The target is small ribosomal subunit protein bS6 from Alphaproteobacteria.

Target sequence: MSNFELVCIYKAELNKQIQNKINENVEKSINEKGGKIIDKEIWGLKDLSYPINKSKKGFYIFFQIDIDSRELAKLNNALNLEENIIRHMAIKVEKHETLPTIMAEQKTN

Starting minibinder: DDEEVDPDIIAYLLFKYQKSTSMLAEILRFAYENGDLEDFKNLAEILFEEFKDDKDFLREVQTLFIDYYEDNEEDLEEIKEFFEKFDDEIDQ

In silico complex, binder last:
């Protein structure tokens, strides 16, 4: 078991119901591989360097996960099958920080 | 290998880890090992621009990153040559 930070970029035009279903599918895929979701955080809509699937924006979501490093390639393959996830990247960390991060989407008050 | 590196995701990870030299060095290592040279150069450039006012911080990140390759002479030559440009700008 190692600690990873997974960032996913979803298609920008998805409604919250679809976003939540994708979140559930990502979490299921992690759990099926013996992993654990520690927490998650919405980073929100952000510009992309160049369009992916004809979109110039993406919806960023951040997951703190624990998973066996050998299962990470399988997780990446599962995420590639989800058409609404346009990008994803996991990076190993020493320890999960306490949320929120400075990246957290600001609430409109 | 290849192409698990996303420049847009990495850019936001840099901001998230802006006070952790060890994590920025890890992100550089990830980009160097899993991306192409262009991805690594772009990341290093972003790092330099974002933290150019804190030269001691940048030097520590560079040192930690180079230390990953102490036993990999071929990688060390490439990495040190690339970072000579940063050393000039850091020292100014």
């Amino acid at each position: 078991m190692s600690n990873f930070e997974l960032v996913c970029i979803y298609k920008a035009e998805l409604n919250k119901q679809i976003q939540n279903k994708i979140n559930e599918n990502v979490e299921k895929s992690i759990n099926e591989k013996g992993g654990k979701i520690i927490d998650k955080e919405i980073w929100g809509l952000k510009d992309l360097s160049y369009p992916i699937n004809k979109s110039k924006k993406g919806f960023y979501i951040f997951f703190q996960i624990d998973i066996d490093s050998r299962e990470l390639a399988k997780l990446n393959n599962a995420l590639n099958l989800e058409e609404n996830i346009i990008r994803h990247m996991a990076i190993k960390v020493e320890k999960h920080e306490t949320l929120p991060t400075i990246m957290a989407e600001q609430k409109t008050n | 290998d290849d192409e698990e590196v996303d420049p847009d995701i990495i850019a936001y990870l840099l901001f998230k880890y802006q006070k952790s030299t060890s994590m920025l060095a890890e992100i550089l290592r990830f980009a160097y090992e899993n991306g192409d040279l262009e991805d690594f150069k772009n990341l290093a450039e972003i790092l330099f621009e974002e933290f150019k006012d804190d030269k001691d911080f940048l030097r520590e990140v560079q040192t930690l990153f180079i230390d990953y390759y102490e036993d990999n002479e071929e990688d060390l030559e490439e990495i040190k040559e690339f970072f000579e440009k940063f050393d000039d700008e850091i020292d100014q």

All structures and binding changes here are computed predictions, not measurements.

Round 1 tries D8Y/K16R in the binder's first helix. D8 touches target L48 and hydrogen bonds to S49, while K16 forms salt bridges with target E5 and E97 and lies against W43, F62, T101 and M103. Relative to the starting design, the pair weakens the predicted interaction. The variant has no reliable placement on the target. Both new side chains are larger, so crowding is possible at either site.

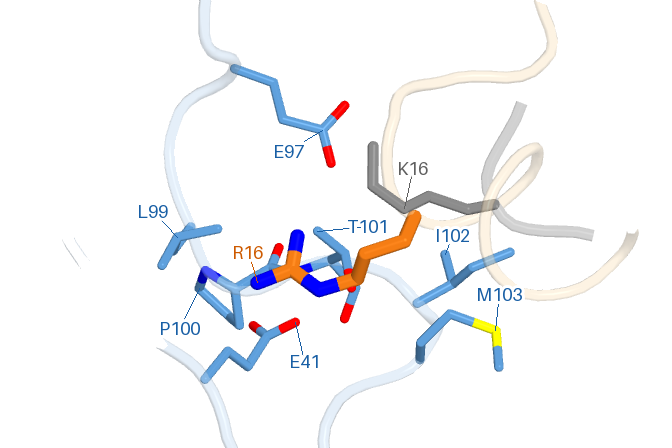
K16R overlaid on the earlier pose near target E97, T101 and M103, with the old side chain gray, the new one orange and target residues blue. Only one of the repeated predictions is pictured each time, with dashes for its possible hydrogen bonds; a bond that most other predictions lack is treated as absent in the text.

Round 2 makes F30H/D88K. Binder F30, in helix 2, rests on target M89, whereas binder D88, in helix 5, has no lasting contact. The modelled interaction suffers. No dependable bound structure emerges, so contacts cannot tell us which substitution is responsible.

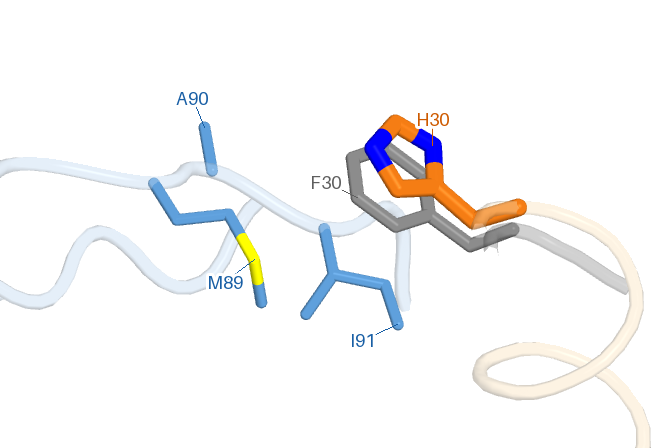
F30H overlaid on the earlier pose, beside target M89, A90 and I91.

Round 3 combines D8N/L13E/E26Q. Binder D8 bonds to target S49, L13 in helix 1 grazes target E5, V7, W43, M89 and I91, and E26 in helix 2 brushes target I91. The combination hurts predicted binding and leaves the binder's position uncertain. One suspect is L13E, which brings a negative charge to a largely hydrophobic patch beside target E5.

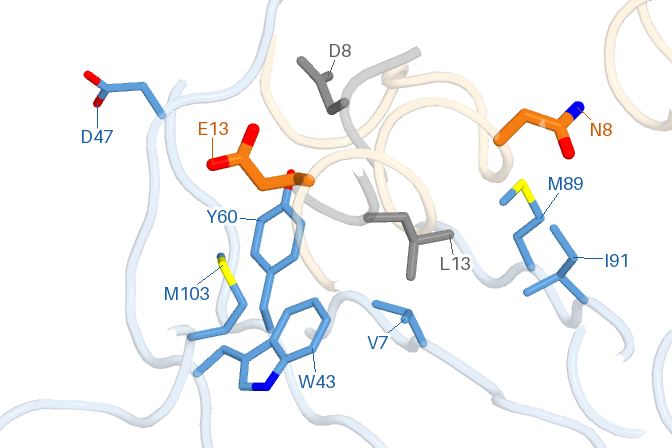
L13E and D8N overlaid on the earlier pose, with target V7, W43, D47 and M89.

Round 4 tests D6L/L13K/K16F. Binder D6, in the opening loop, pairs with target R87, L13 skims the hydrophobic patch, and K16 reaches target E5 and E97. Edited this way, the binder is expected to bind less strongly. Its new contacts are unresolved, but neither leucine nor phenylalanine can form the original salt bridges, a plausible cost.

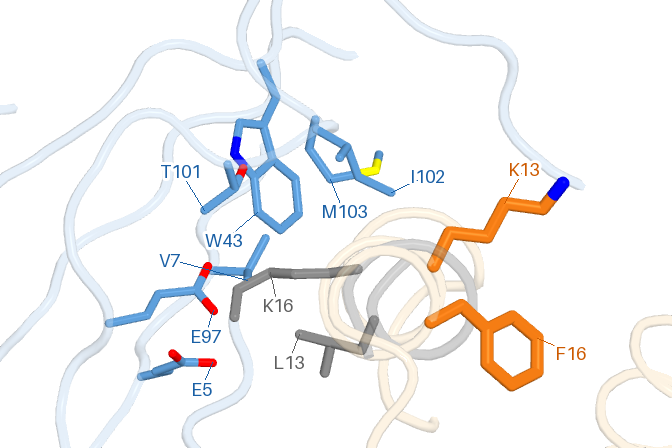
K16F and L13K overlaid on the earlier pose, near target E5, V7, W43 and E97.

Round 5 introduces D6H/E26R, replacing the aspartate paired with target R87 and the glutamate near target I91. The computed result is a setback, with no trustworthy pose. Histidine is mostly neutral, so losing the attraction to R87 may contribute, though the charge reversal at binder position 26 could too.

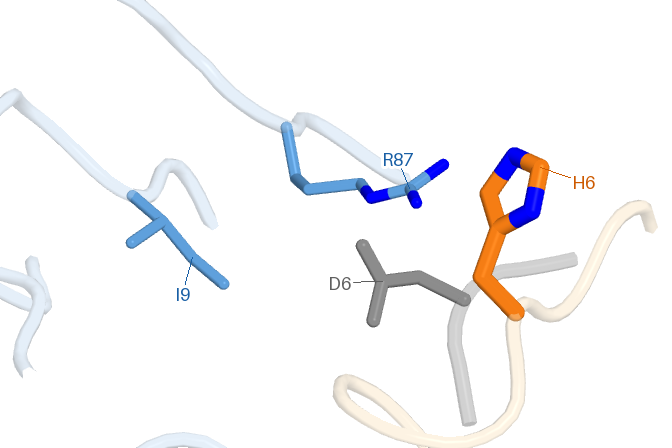
D6H beside target I9 and R87.

Round 6 applies Y17R/Q18H where helix 1 ends. Binder Y17 hydrogen bonds to target E5, and Q18 leans on target I102. Compared with the current lead, still the starting design, the predicted interaction is weaker. The pose is uncertain, but an opposite charge near E5 is apparently not enough to offset these replacements.

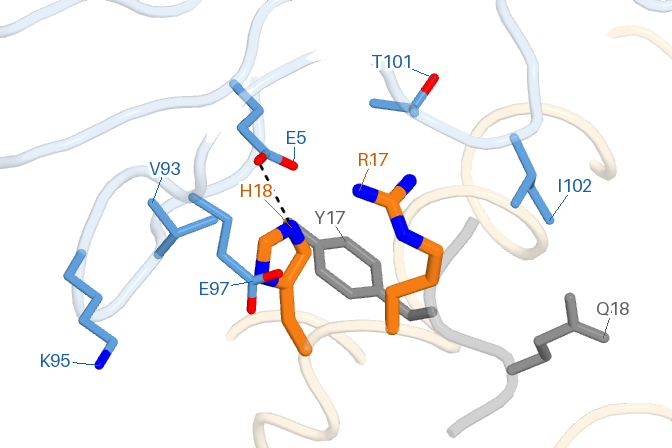
Y17R and Q18H with target E5, K95, E97 and I102.

Round 7 makes I9L/Y12D in helix 1. Binder I9 nestles among target V7, I9, H88 and M89, and binder Y12 lies against target W43, K46, Y60 and M103. The interaction suffers in the prediction, and no clear binding mode remains. Aspartate probably cannot fill the space the ring occupied, while leucine's different branching may also matter.

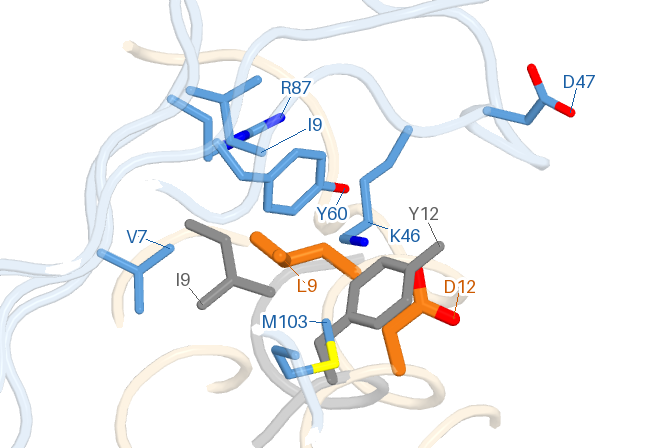
I9L and Y12D among target V7, I9, K46, Y60 and M103.

Round 8 tries Y12V/F30V, replacing the binder rings that meet target W43 and M89, respectively. The pair reduces computed binding. The variant cannot be placed reliably, but valine is short and favors helices poorly, so it may sacrifice both reach and helical stability.

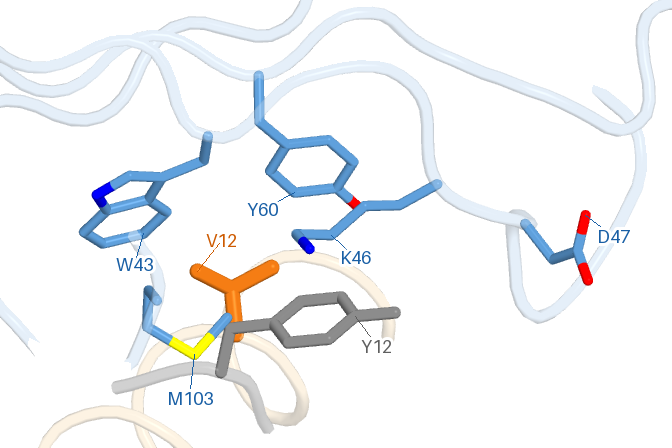
Y12V with target W43, K46, D47, Y60 and M103.

Round 9 tests Y12H/Q18E, changing the tyrosine beside target W43 and Y60 and the glutamine on target I102. With these substitutions, the binder is predicted to hold less tightly. The geometry is unsettled, although a smaller, more polar ring and a new charge could each suit these hydrophobic neighbors poorly.

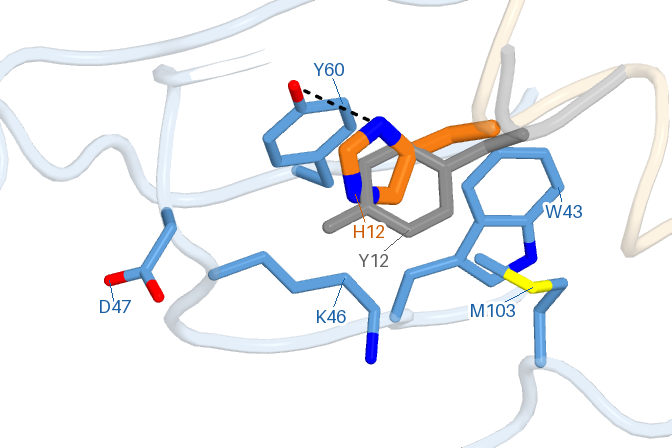
Y12H near target W43, K46, Y60 and M103.

Round 10 combines E4D/D6E/Y12F. Binder E4, in the opening loop, brushes target M89, D6 pairs with target R87, and Y12 sits by target W43. The prediction amounts to a setback, without a credible pose. The length of an acidic side chain or the tyrosine hydroxyl may matter, but their effects are not separated.

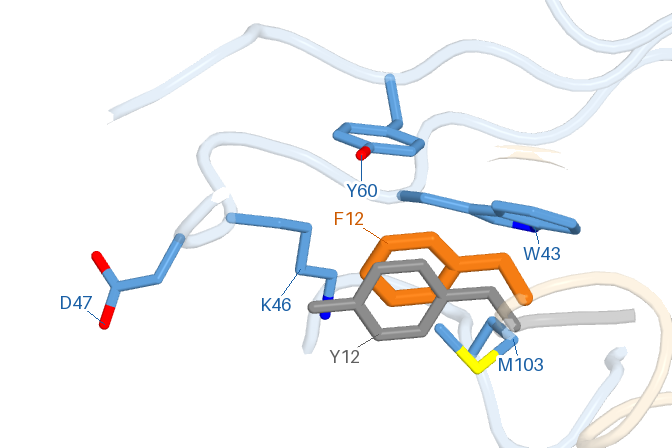
Y12F beside target W43, K46, D47 and Y60.

Round 11 makes F30H/F57V. Binder F30 rests on target M89, and F57, in helix 4, has no persistent contact. Relative to the starting design, the pair strengthens the predicted interaction and becomes the current lead. H30 touches both target M89 and I91, and binder L13 settles against target W43, F62 and I91, although K16 loses contacts, including its bridge to target E5. Since F30H also appeared in round 2, the accompanying substitution evidently matters: F57V may adjust the binder's packing, or D88K may have been harmful.

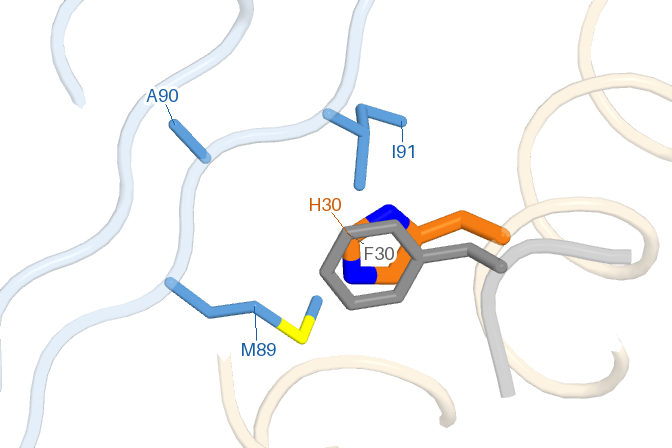
F30H with target M89, A90 and I91.

Round 12 applies I9T/I46L. Binder I9 sits among target V7, I9, H88 and M89, while I46, in helix 3, grazes target S49. The modelled interaction suffers greatly, and the binder has no reliable placement. A smaller, polar threonine in a hydrophobic site is a likely cause, though I46L may share the blame.

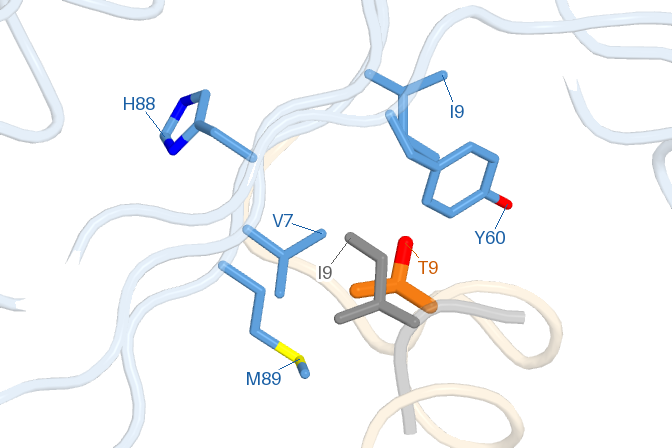
I9T among target V7, I9, Y60, H88 and M89.

Round 13 tries D2Y/F86L, in the binder's opening loop and helix 5, where neither residue steadily touches the target. The pair helps predicted binding and is carried forward. Neither new residue makes steady contact either. Elsewhere, binder D6 gains target M89, binder I9 gains target R87, and K16 recovers its bridge to target E5, while Y12 and L13 lose some packing. Any benefit appears indirect.

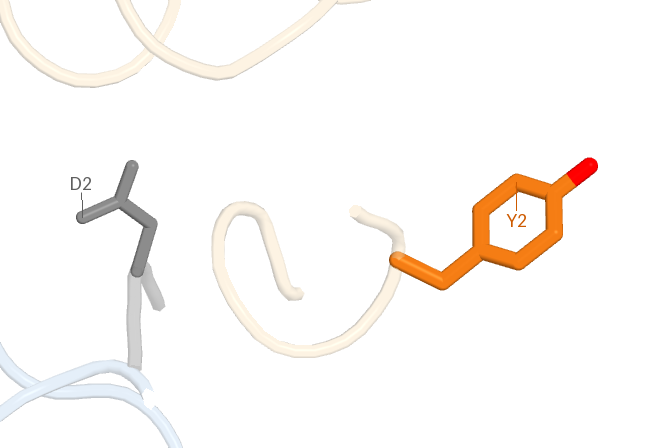
D2Y with the old binder overlaid on the new pose and no target residue close enough to draw.

Round 14 introduces I27V/H30D in helix 2. Both original residues touch target I91, and H30 also meets target M89. So edited, the binder is expected to bind far less strongly. No dependable pose results. Shortening both side chains and adding a charge probably leaves this hydrophobic strand surface poorly covered.

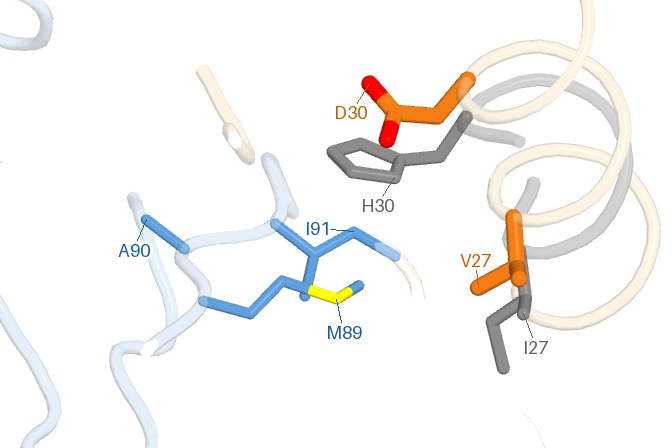
H30D and I27V overlaid on the earlier pose, beside target M89, A90 and I91.

Round 15 tests D6Q/K16Y. Binder D6 forms a salt bridge with target R87, as K16 does with target E5 and E97. Overall, this is a predicted setback. Q6 still touches target R87 and M89, and Y16 hydrogen bonds to target E5, but the salt bridges disappear and binder I27 loses target I91. This suggests that neutral contacts do not replace charge pairing at one or both sites.

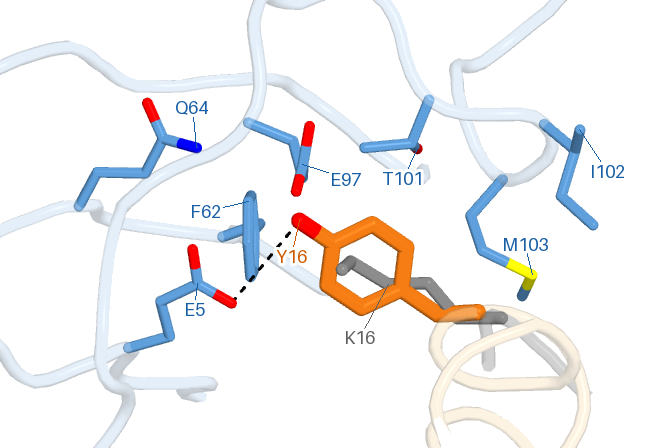
K16Y with target E5, F62, E97 and T101.

Round 16 combines D1N/F15L/E50K. Binder F15, in helix 1, lies on target I102 and M103, while the terminal D1 and helix 3's E50 lack steady contacts. Against the current lead, the computed interaction is stronger, and all three are kept. N1 hydrogen bonds to target N80, L15 only skims its old partners, and binder Y12 regains target W43. The new bond or the binder's reduced negative charge could be helping.

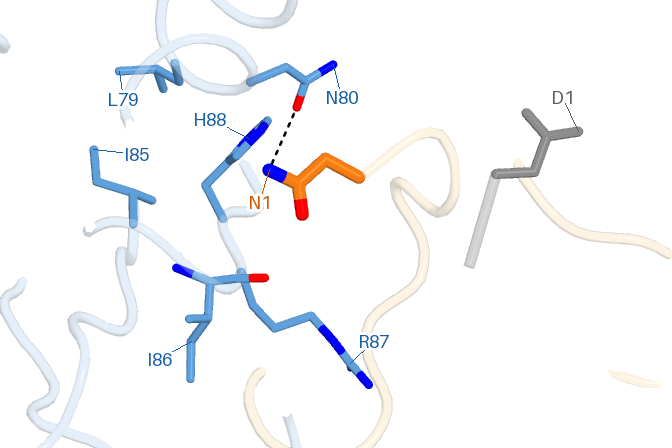
D1N with the old binder overlaid on the new pose, near target N80, R87 and H88.

Round 17 makes Y12F/M23L/L24M. Binder Y12 contacts target W43, K46, Y60 and M103; in helix 2, M23 touches target V93 and L24 has no regular partner. The predicted interaction suffers. F12 keeps the ring's neighbors and L23 adds target E97, but binder K16 loses its bridge to target E5 and its packing on W43. Those losses may outweigh extra packing by binder L13.

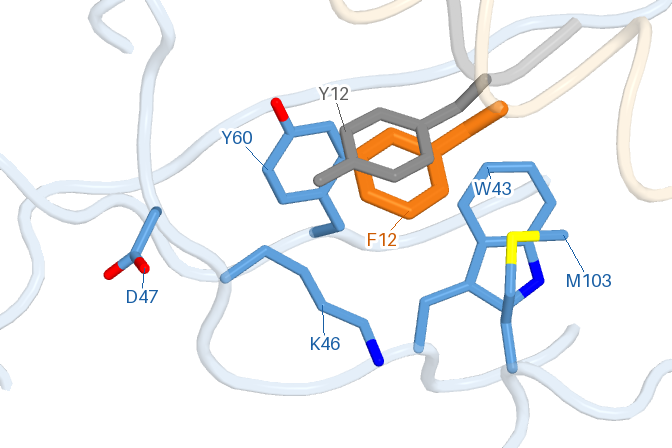
Y12F among target W43, K46, Y60 and M103.

Round 18 applies D8S/I46V. Binder D8 touches target L48 and bonds to both the side chain and backbone of target S49, while I46 now has no steady contact. The pair improves modelled binding and becomes the current lead. S8 keeps the L48 contact and backbone bond, the backbone of binder P7 bonds to target S49, and Y2 settles onto target N80 and H88. The smaller serine may let the neighboring loop seat better, though its effect is not isolated.

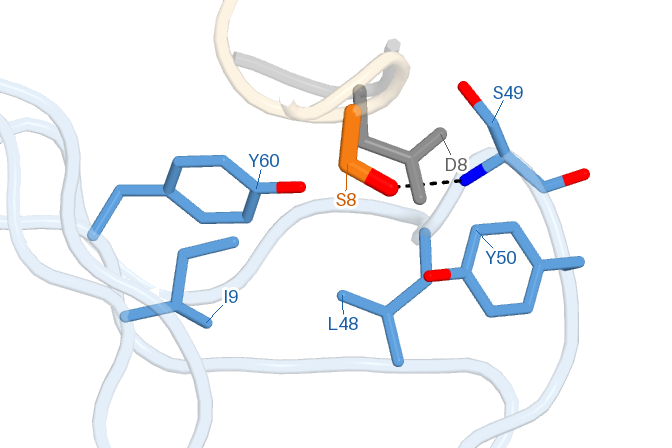
D8S beside target L48, S49 and Y50.

Round 19 tries Y12F/H30F. Besides its ring contacts, binder Y12 now hydrogen bonds to the backbone of target D47, and H30 touches target M89 and I91. With this pair, the binder is predicted to bind much less strongly. F12 retains the packing but lacks the hydroxyl for that bond, F30 touches only M89, and binder K16 loses its bridge to target E97. The missing hydroxyl plausibly contributes, since every variant containing Y12F fares worse, though always alongside other substitutions.

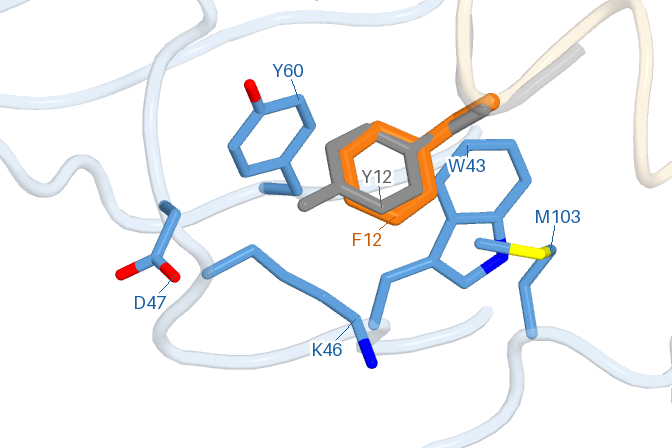
Y12F with target W43, K46, D47, Y60 and M103.

The best design comes from round 18. It carries D1N/D2Y/D8S/F15L/F30H/I46V/E50K/F57V/F86L and is predicted to bind far better than the start, with a confidently modelled interface.

Final sequence: NYEEVDPSIIAYLLLKYQKSTSMLAEILRHAYENGDLEDFKNLAEVLFEKFKDDKDVLREVQTLFIDYYEDNEEDLEEIKEFFEKLDDEIDQ

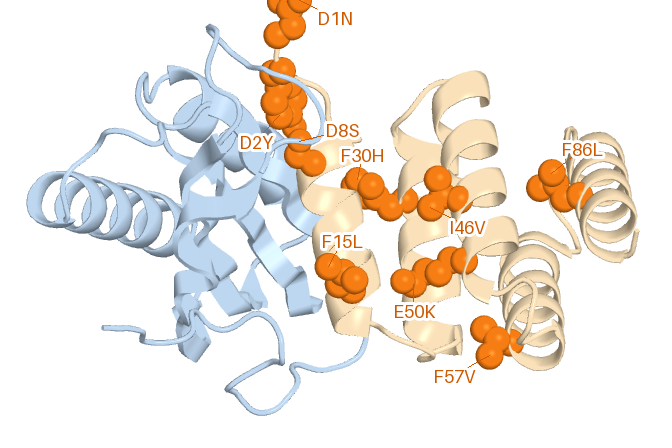
The whole final complex, with the target pale blue, the binder pale orange and side chains that differ from the start as orange spheres.

For this target, the predictions favor a hydrophobic center flanked by charge pairs. In helix 1, that means isoleucine at binder position 9 and leucine at 13 near target V7, plus tyrosine at 12, whose ring meets target W43 and Y60 and whose hydroxyl can reach the D47 backbone. On either side, they favor aspartate at 6 for target R87 and lysine at 16 for target E5 and E97, with binder Y17 also bonding to E5. From helix 2, I27 and H30 cover the target's M89 and I91 surface. A small hydrogen-bonding residue at 8 appears to suit target S49, and tyrosine at 2 can reach target N80 and H88.

The predictions disfavor variants that put charge at binder positions 12, 13 or 30, make position 9 polar, replace Y12, or neutralize positions 6 and 16. Because substitutions always come in groups, including some away from the interface, each preference is an inference about one position within a combination.